User: How can a nanobody grip a site where helices and strands mix hydrophobic side chains with many acidic ones? The target is a type II toxin-antitoxin system RelE/ParE family toxin from Halobacteria.

Target: MAYTISFAGGVEEAFETLDTEAASKVEKKLERVANDEWRTPYDWGYSAWAGQAGGKFNWGSYRVFADIDVDTNEIIVHEARHRENLYR

Starting nanobody: EVQLVESGGGLVQPGGSLTLSCAASGFTVSDYFIAWYRQAPGKKRELVAGIAYSGFLLYMDSVKGRFTISRDNAKNSVYLQMNSLRAEDTAVYYCARAPHLSFSAKDYDHWGQGTLVTVSS

A model of the two together, with the target as the first chain:
């Protein structure tokens, strides 16, 4: 099932802090995840937080923070960060 | 020549509706990521909605449920249906093209001239 992506305020600024090549790779992968008819976001490396709402995609050196609603087929992107900057 | 021409802007009251059109020429809209951006006075241009060649849809969280993007391949056009308009939606709306999904305005290689939407009592 294809997913709709929405994005929270501030995500544009977060993507601007990534280098151009990294931002492009994350953006292309989000589009692939949203269009995959057979796989779910969990097959693409999504991990929900224990004890918190939401979760993240674990894509190499980058984390994409998002909420996923499988009942409505929606991915809500909040932020992307390099893994070395996860607690900043 | 690649061109994007917006139309449909105007003055509406809060709660009203408008449909914006983006007519493309020189390329096929279904081969690209087409986005609507808006720019309010004194603010940076911001991404509002987009439609990928595959038909996948992207929305700014604050407009989701109020705005609907669509594409008509026969007319080579993209539309933005805007409902439940608010004063904060007042802006110049631009149609733009990129080779794929991008959250960064710099990756859009062609832009229309813009169409003004004013939401005022």

Advisor: It must cover nonpolar surface while leaving charged groups either water or a partner. Every structure and binding change here is computed for each variant, and none is measured. Numbering is sequential along each chain, without an antibody scheme. Substitutions are made in the template, the best nanobody so far.

User: Tell me whether p.Phe56His, in CDR2, gains or loses affinity.

Advisor: It loses predicted affinity. Neither this candidate nor the start can be placed reliably on the target, so contacts cannot explain why.

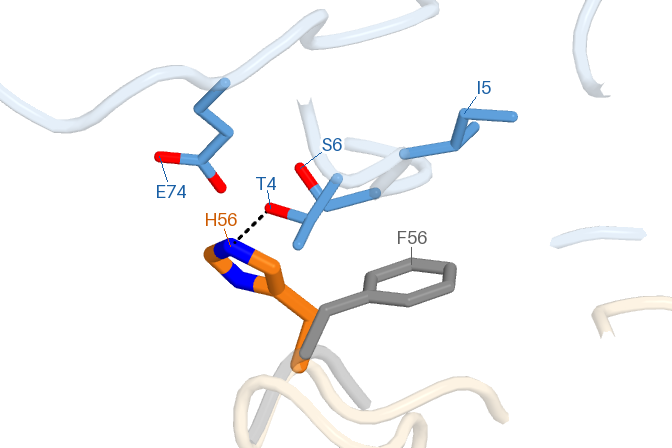
p.Phe56His, with the old binder overlaid on the new pose: old side chain gray, new orange, and target Thr4, Ile5, Ser6 and Glu74 blue. The close-ups each come from a single predicted structure, whose polar contacts are dashed; a bond that most other predictions lack is treated as absent in the text.

User: Is p.Ser102Pro, in CDR3, expected to increase affinity?

Advisor: No; a decrease is expected. Proline restricts the backbone, but without a trustworthy pose the cause remains open.

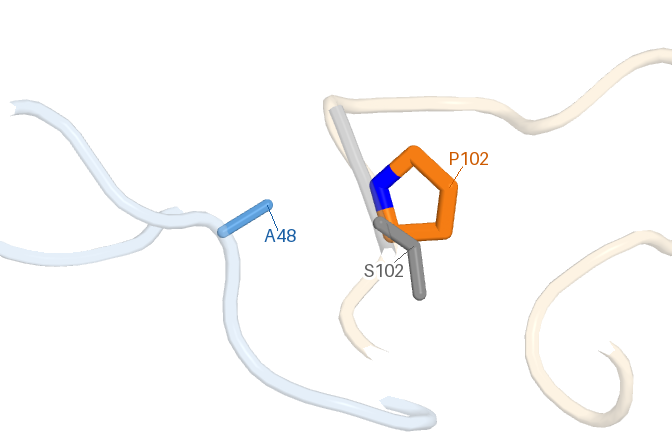
p.Ser102Pro near target Ala48, with the old binder overlaid on the new pose.

User: Would p.Leu58Ala, in CDR2, hurt the binder's grip?

Advisor: No, it is predicted to improve it, and this becomes the template. A defined pose emerges, with binder Ala58 against target strand residue Ile5. Leucine may have been too bulky there.

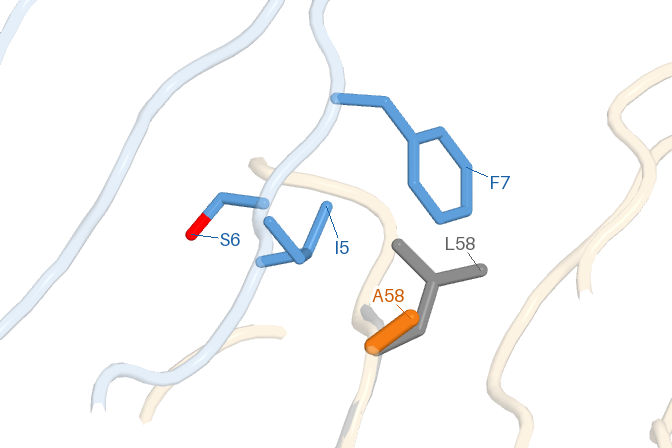
p.Leu58Ala beside target Ile5, Ser6 and Phe7.

User: Would p.Phe56Trp outcompete the template?

Advisor: No, it is predicted to lose. Binder Phe56 rests against target Ile5, Glu31 and Asn35, whereas tryptophan leaves the pose uncertain, perhaps because its larger ring does not fit.

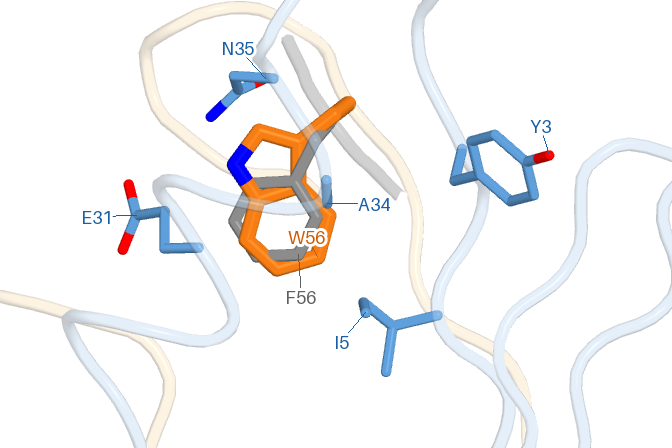
p.Phe56Trp among target Ile5, Glu31, Ala34 and Asn35.

User: Would ordering p.Phe56Val give me a better binder?

Advisor: Yes, a far better one by prediction, and it becomes the template. Valine keeps phenylalanine's contacts and adds target Ala34. Binder Ala52 now meets target Glu31, binder Ser54 hydrogen-bonds to that glutamate, and binder Phe103 reaches target Leu30. A compact nonpolar group probably lets both loops settle against the helix.

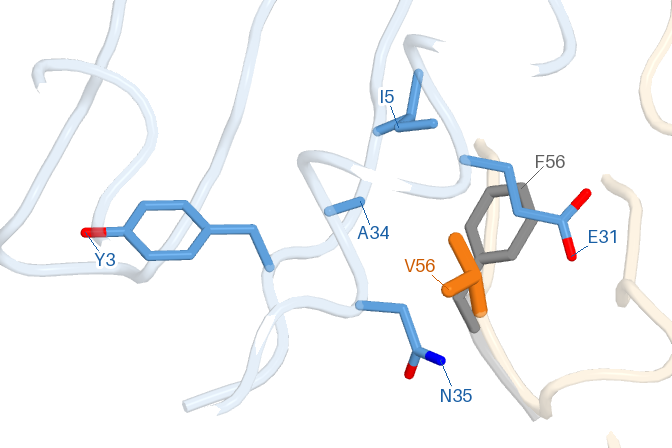
p.Phe56Val among target Ile5, Glu31, Ala34 and Asn35.

User: Would you keep or drop p.Val56His/p.His100Tyr, spanning CDR2 and CDR3?

Advisor: Drop it; predicted binding suffers greatly. The template has valine's packing, plus binder His100 hydrogen-bonding to target Ser24 and touching target Lys28. The candidate has no dependable pose, and neither substitution can be blamed alone.

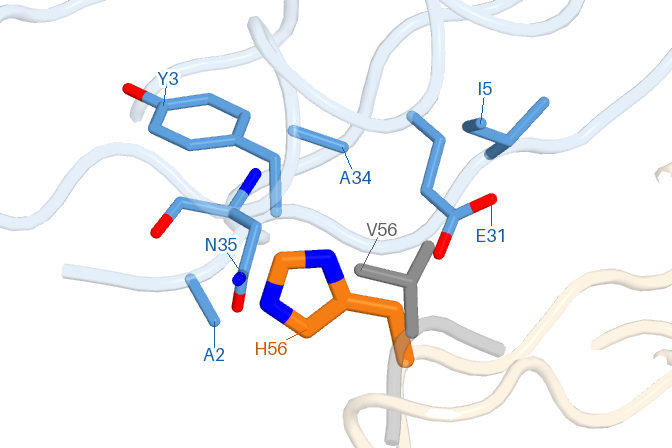
p.Val56His overlaid on the earlier pose, near target Ile5, Glu31, Ala34 and Asn35.

User: Does p.Ser54Asn/p.Ser104Arg, in those same loops, gain or lose affinity?

Advisor: It gains predicted affinity, and both substitutions enter the template. Binder Ser54 bonded to target Glu31; asparagine bonds to that residue's backbone and, through its own backbone, to target Asn35. Binder Ser104 only grazed target Glu16 and Glu27; the longer arginine lies along target Phe15, Glu16, Thr20 and Ala23, hydrogen-bonding to Thr20 and the Leu18 backbone. Binder Lys106 loses its bond to target Thr20. Either substitution, or both, could account for the gain.

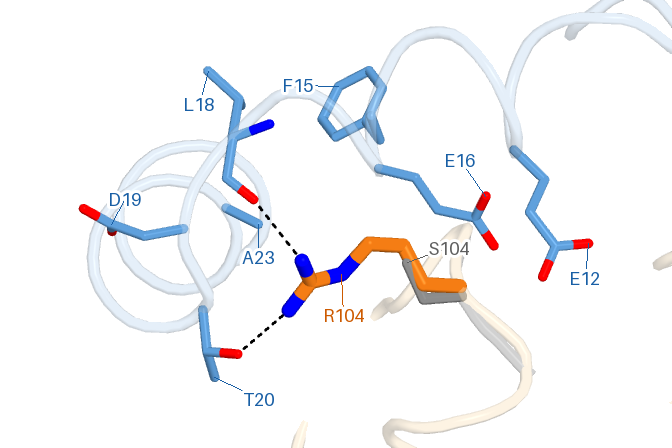
p.Ser104Arg beside target Phe15, Glu16, Leu18, Thr20 and Ala23.

User: Is p.Leu101Thr/p.Asp107Ser, in CDR3, expected to increase affinity?

Advisor: No; little change is expected, so the template stays. Threonine gives up leucine's packing against target Glu27 and Leu30 but adds a hydrogen bond to target Glu31. Serine removes a negative charge near target Glu27, which now forms a salt bridge with binder Arg104. Gains and losses may cancel.

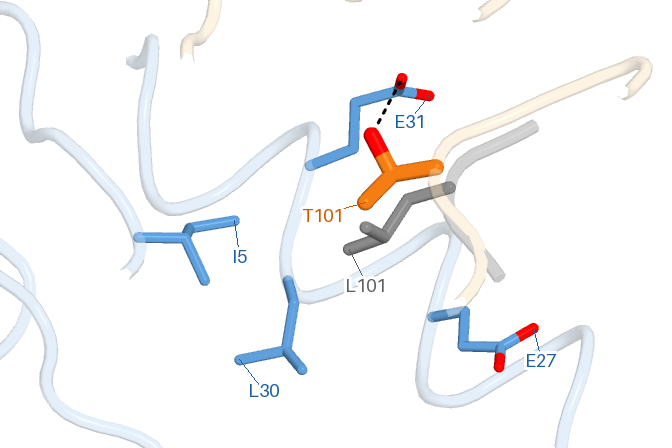
p.Leu101Thr beside target Ile5, Glu27, Leu30 and Glu31.

User: Would p.Arg104Ile hurt the grip?

Advisor: No, modelled binding holds steady, and the template keeps arginine. Isoleucine loses the hydrogen bonds but still covers target Phe15 and Glu16, suggesting that packing matters more here than positive charge.

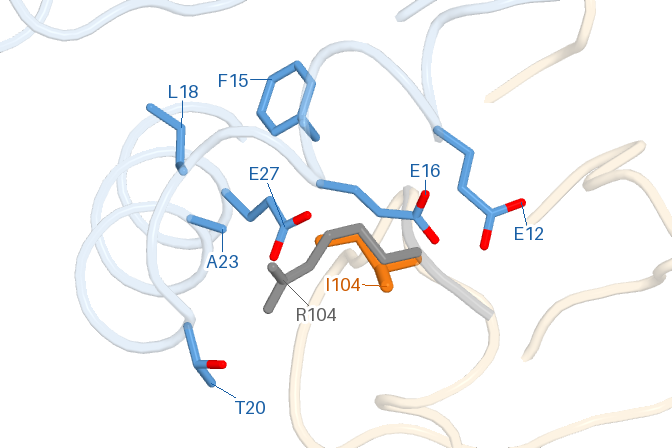
p.Arg104Ile beside target Phe15, Glu16, Leu18 and Thr20.

User: Would p.Asp107Ala outcompete the template?

Advisor: Plausibly not; they are predicted to be evenly matched, so aspartate stays. Alanine makes no lasting contact and removes the like charge near target Glu27. Binder Arg104 pairs with that glutamate but gives up bonds to target Leu18 and Thr20, possibly an even trade.

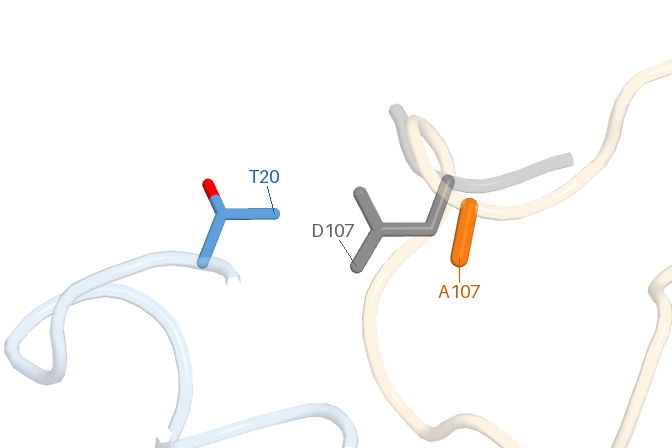
p.Asp107Ala near target Thr20.

User: Would ordering p.Tyr59Phe, in CDR2, give me a better binder?

Advisor: No, an equivalent one is predicted, leaving the template unchanged. Either ring touches target Thr4, and the backbone bonds to target Ile5 and Phe7 persist. The hydroxyl appears dispensable for this strand pairing.

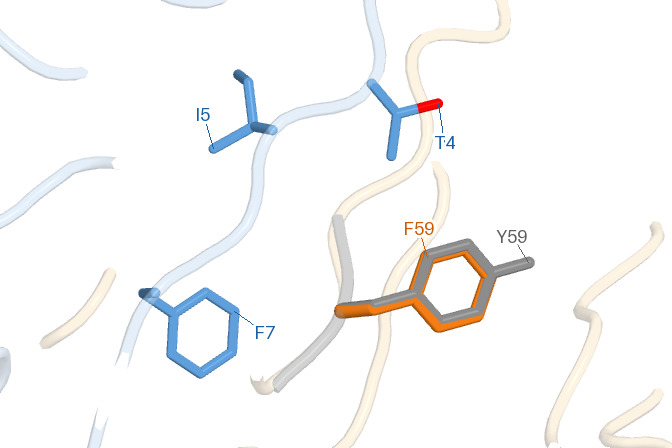
p.Tyr59Phe beside target Thr4, Ile5 and Phe7.

User: Would you keep or drop p.Ala105Tyr/p.Asp107Asn, in CDR3?

Advisor: Either way; predicted binding hardly shifts, so the template stands. Alanine's backbone bond to target Glu12 disappears, and tyrosine merely brushes target Glu16. Asparagine removes the charge near target Glu27, which gains a bond from binder Ser102, perhaps offsetting the losses.

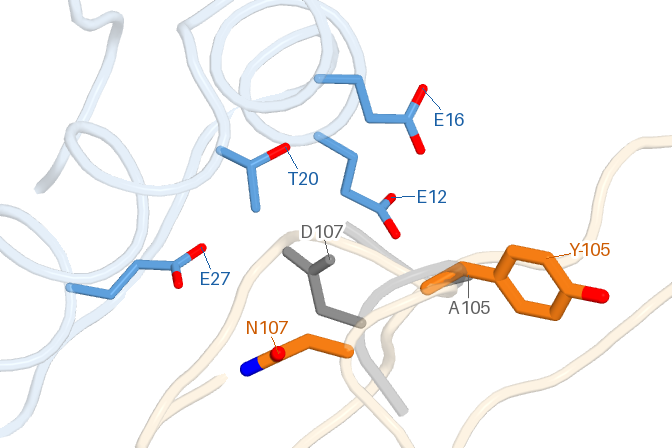
p.Ala105Tyr/p.Asp107Asn near target Glu12, Glu16, Thr20 and Glu27.

User: Tell me whether p.Tyr53Ser/p.Ser102Ala, in CDR2 and CDR3, gains or loses affinity.

Advisor: Neither; predicted affinity is about the same, and neither is carried forward. Tyrosine's packing against target Glu31 is lost, while binder position 102 only skims target Glu27 before and after. Both side chains seem peripheral.

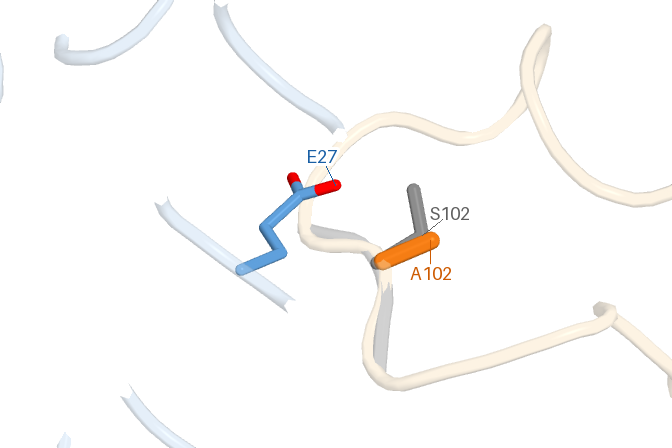
p.Ser102Ala beside target Glu27.

User: Is p.Ala58Ser expected to increase affinity?

Advisor: No; no real change is expected, and alanine stays. Its packing against target Ile5 becomes a glancing contact with target Ile5 and Phe7. Given leucine's result, small size probably counts more than that contact.

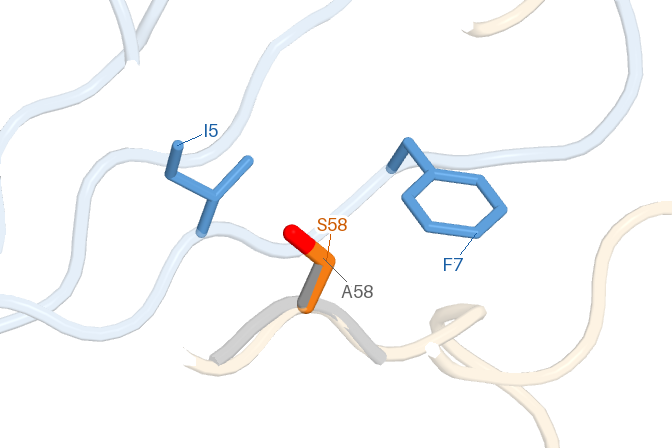
p.Ala58Ser beside target Ile5 and Phe7.

User: Would p.Tyr53Thr hurt the grip?

Advisor: No, binding is predicted to hold, and the template remains. Tyrosine's contact with target Glu31 goes, as does binder Asn54's backbone bond to target Asn35, so neither looks essential.

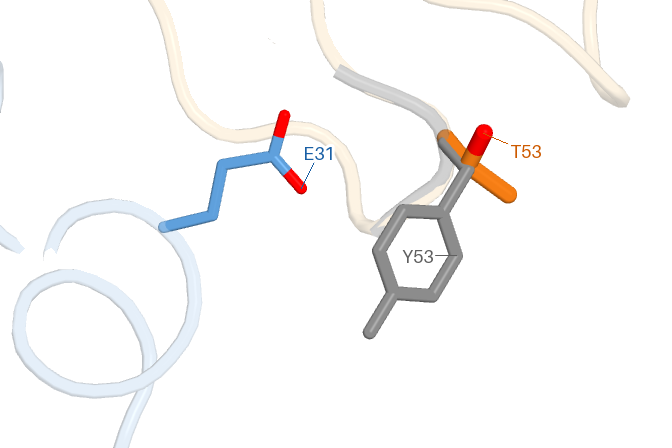
p.Tyr53Thr near target Glu31.

User: Would p.Phe103Lys, in CDR3, outcompete the template?

Advisor: No, it is predicted to lose by a wide margin. Phenylalanine sits among target Phe7, Val11, Phe15, Leu30 and Val77, with its backbone bonded to target Glu27. Lysine leaves no reliable pose, probably because burying a charge in that hydrophobic pocket is costly.

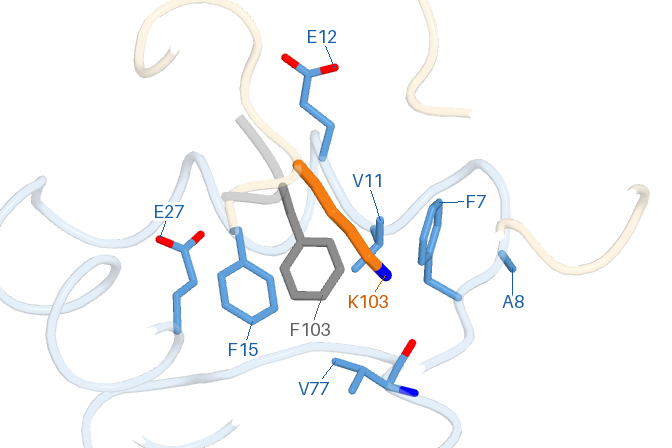
p.Phe103Lys overlaid on the earlier pose, among target Phe7, Val11, Phe15 and Val77.

User: Would ordering p.Val56Thr/p.Leu101Tyr give me a better binder?

Advisor: No, a far worse one is predicted. Threonine retains target Ile5 but loses valine's contacts with target Ala34 and Asn35. Tyrosine keeps leucine's contacts and also reaches target Ile5, while binder Asn54 and His100 lose bonds to the helix. Added polarity at 56 or crowding at 101 could be responsible; this candidate cannot separate them.

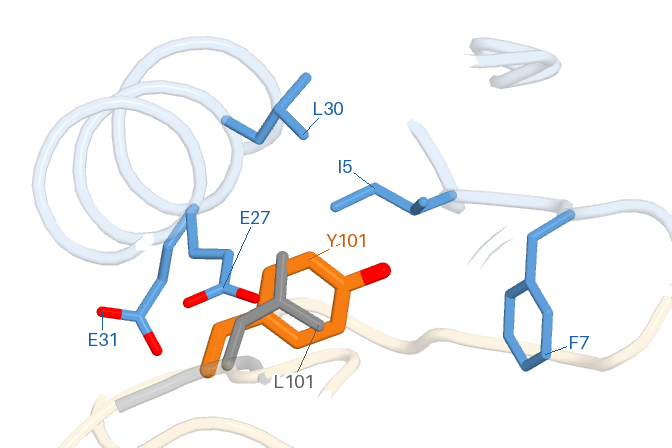
p.Leu101Tyr beside target Ile5, Glu27, Leu30 and Glu31.

User: Which design ranks best overall?

Advisor: The template carrying p.Ser54Asn/p.Phe56Val/p.Leu58Ala/p.Ser104Arg, with a confidently modelled interface and far better predicted binding than the start.

Its sequence: EVQLVESGGGLVQPGGSLTLSCAASGFTVSDYFIAWYRQAPGKKRELVAGIAYNGVLAYMDSVKGRFTISRDNAKNSVYLQMNSLRAEDTAVYYCARAPHLSFRAKDYDHWGQGTLVTVSS

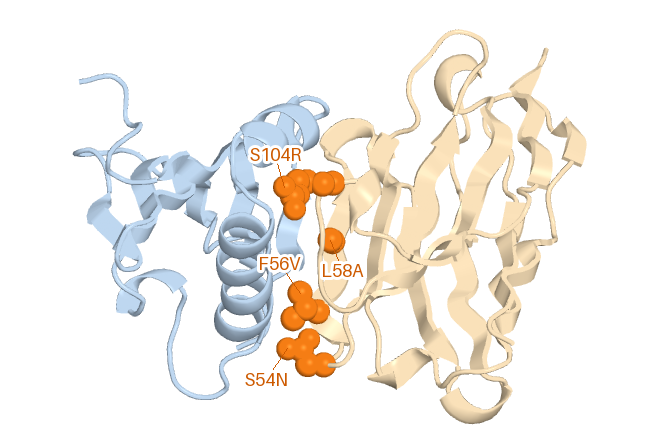
The whole complex, target pale blue and binder pale orange, with side chains that differ from the start as orange spheres.

User: What does this target want from a binder?

Advisor: The predictions favor backbone pairing of binder Leu57, Tyr59 and Asp61 with target Ile5 and Phe7, together with binder Phe103 in the hydrophobic pocket. On the binder, they favor a small residue at 58 and compact, nonpolar valine at 56. Asn54 and Arg104 help as a pair, although isoleucine serves about equally at 104. Binder His100 and Leu101 line the target helix, while binder positions 53 and 107 tolerate the replacements tried; removing the negative charge at 107 brings no net gain.

The predictions disfavor rings at binder position 56, leucine at 58 and lysine at 103. Proline at 102 is suspect, though judged without a reliable pose. So is tyrosine at 100 or 101, though each was tried only alongside a substitution at 56.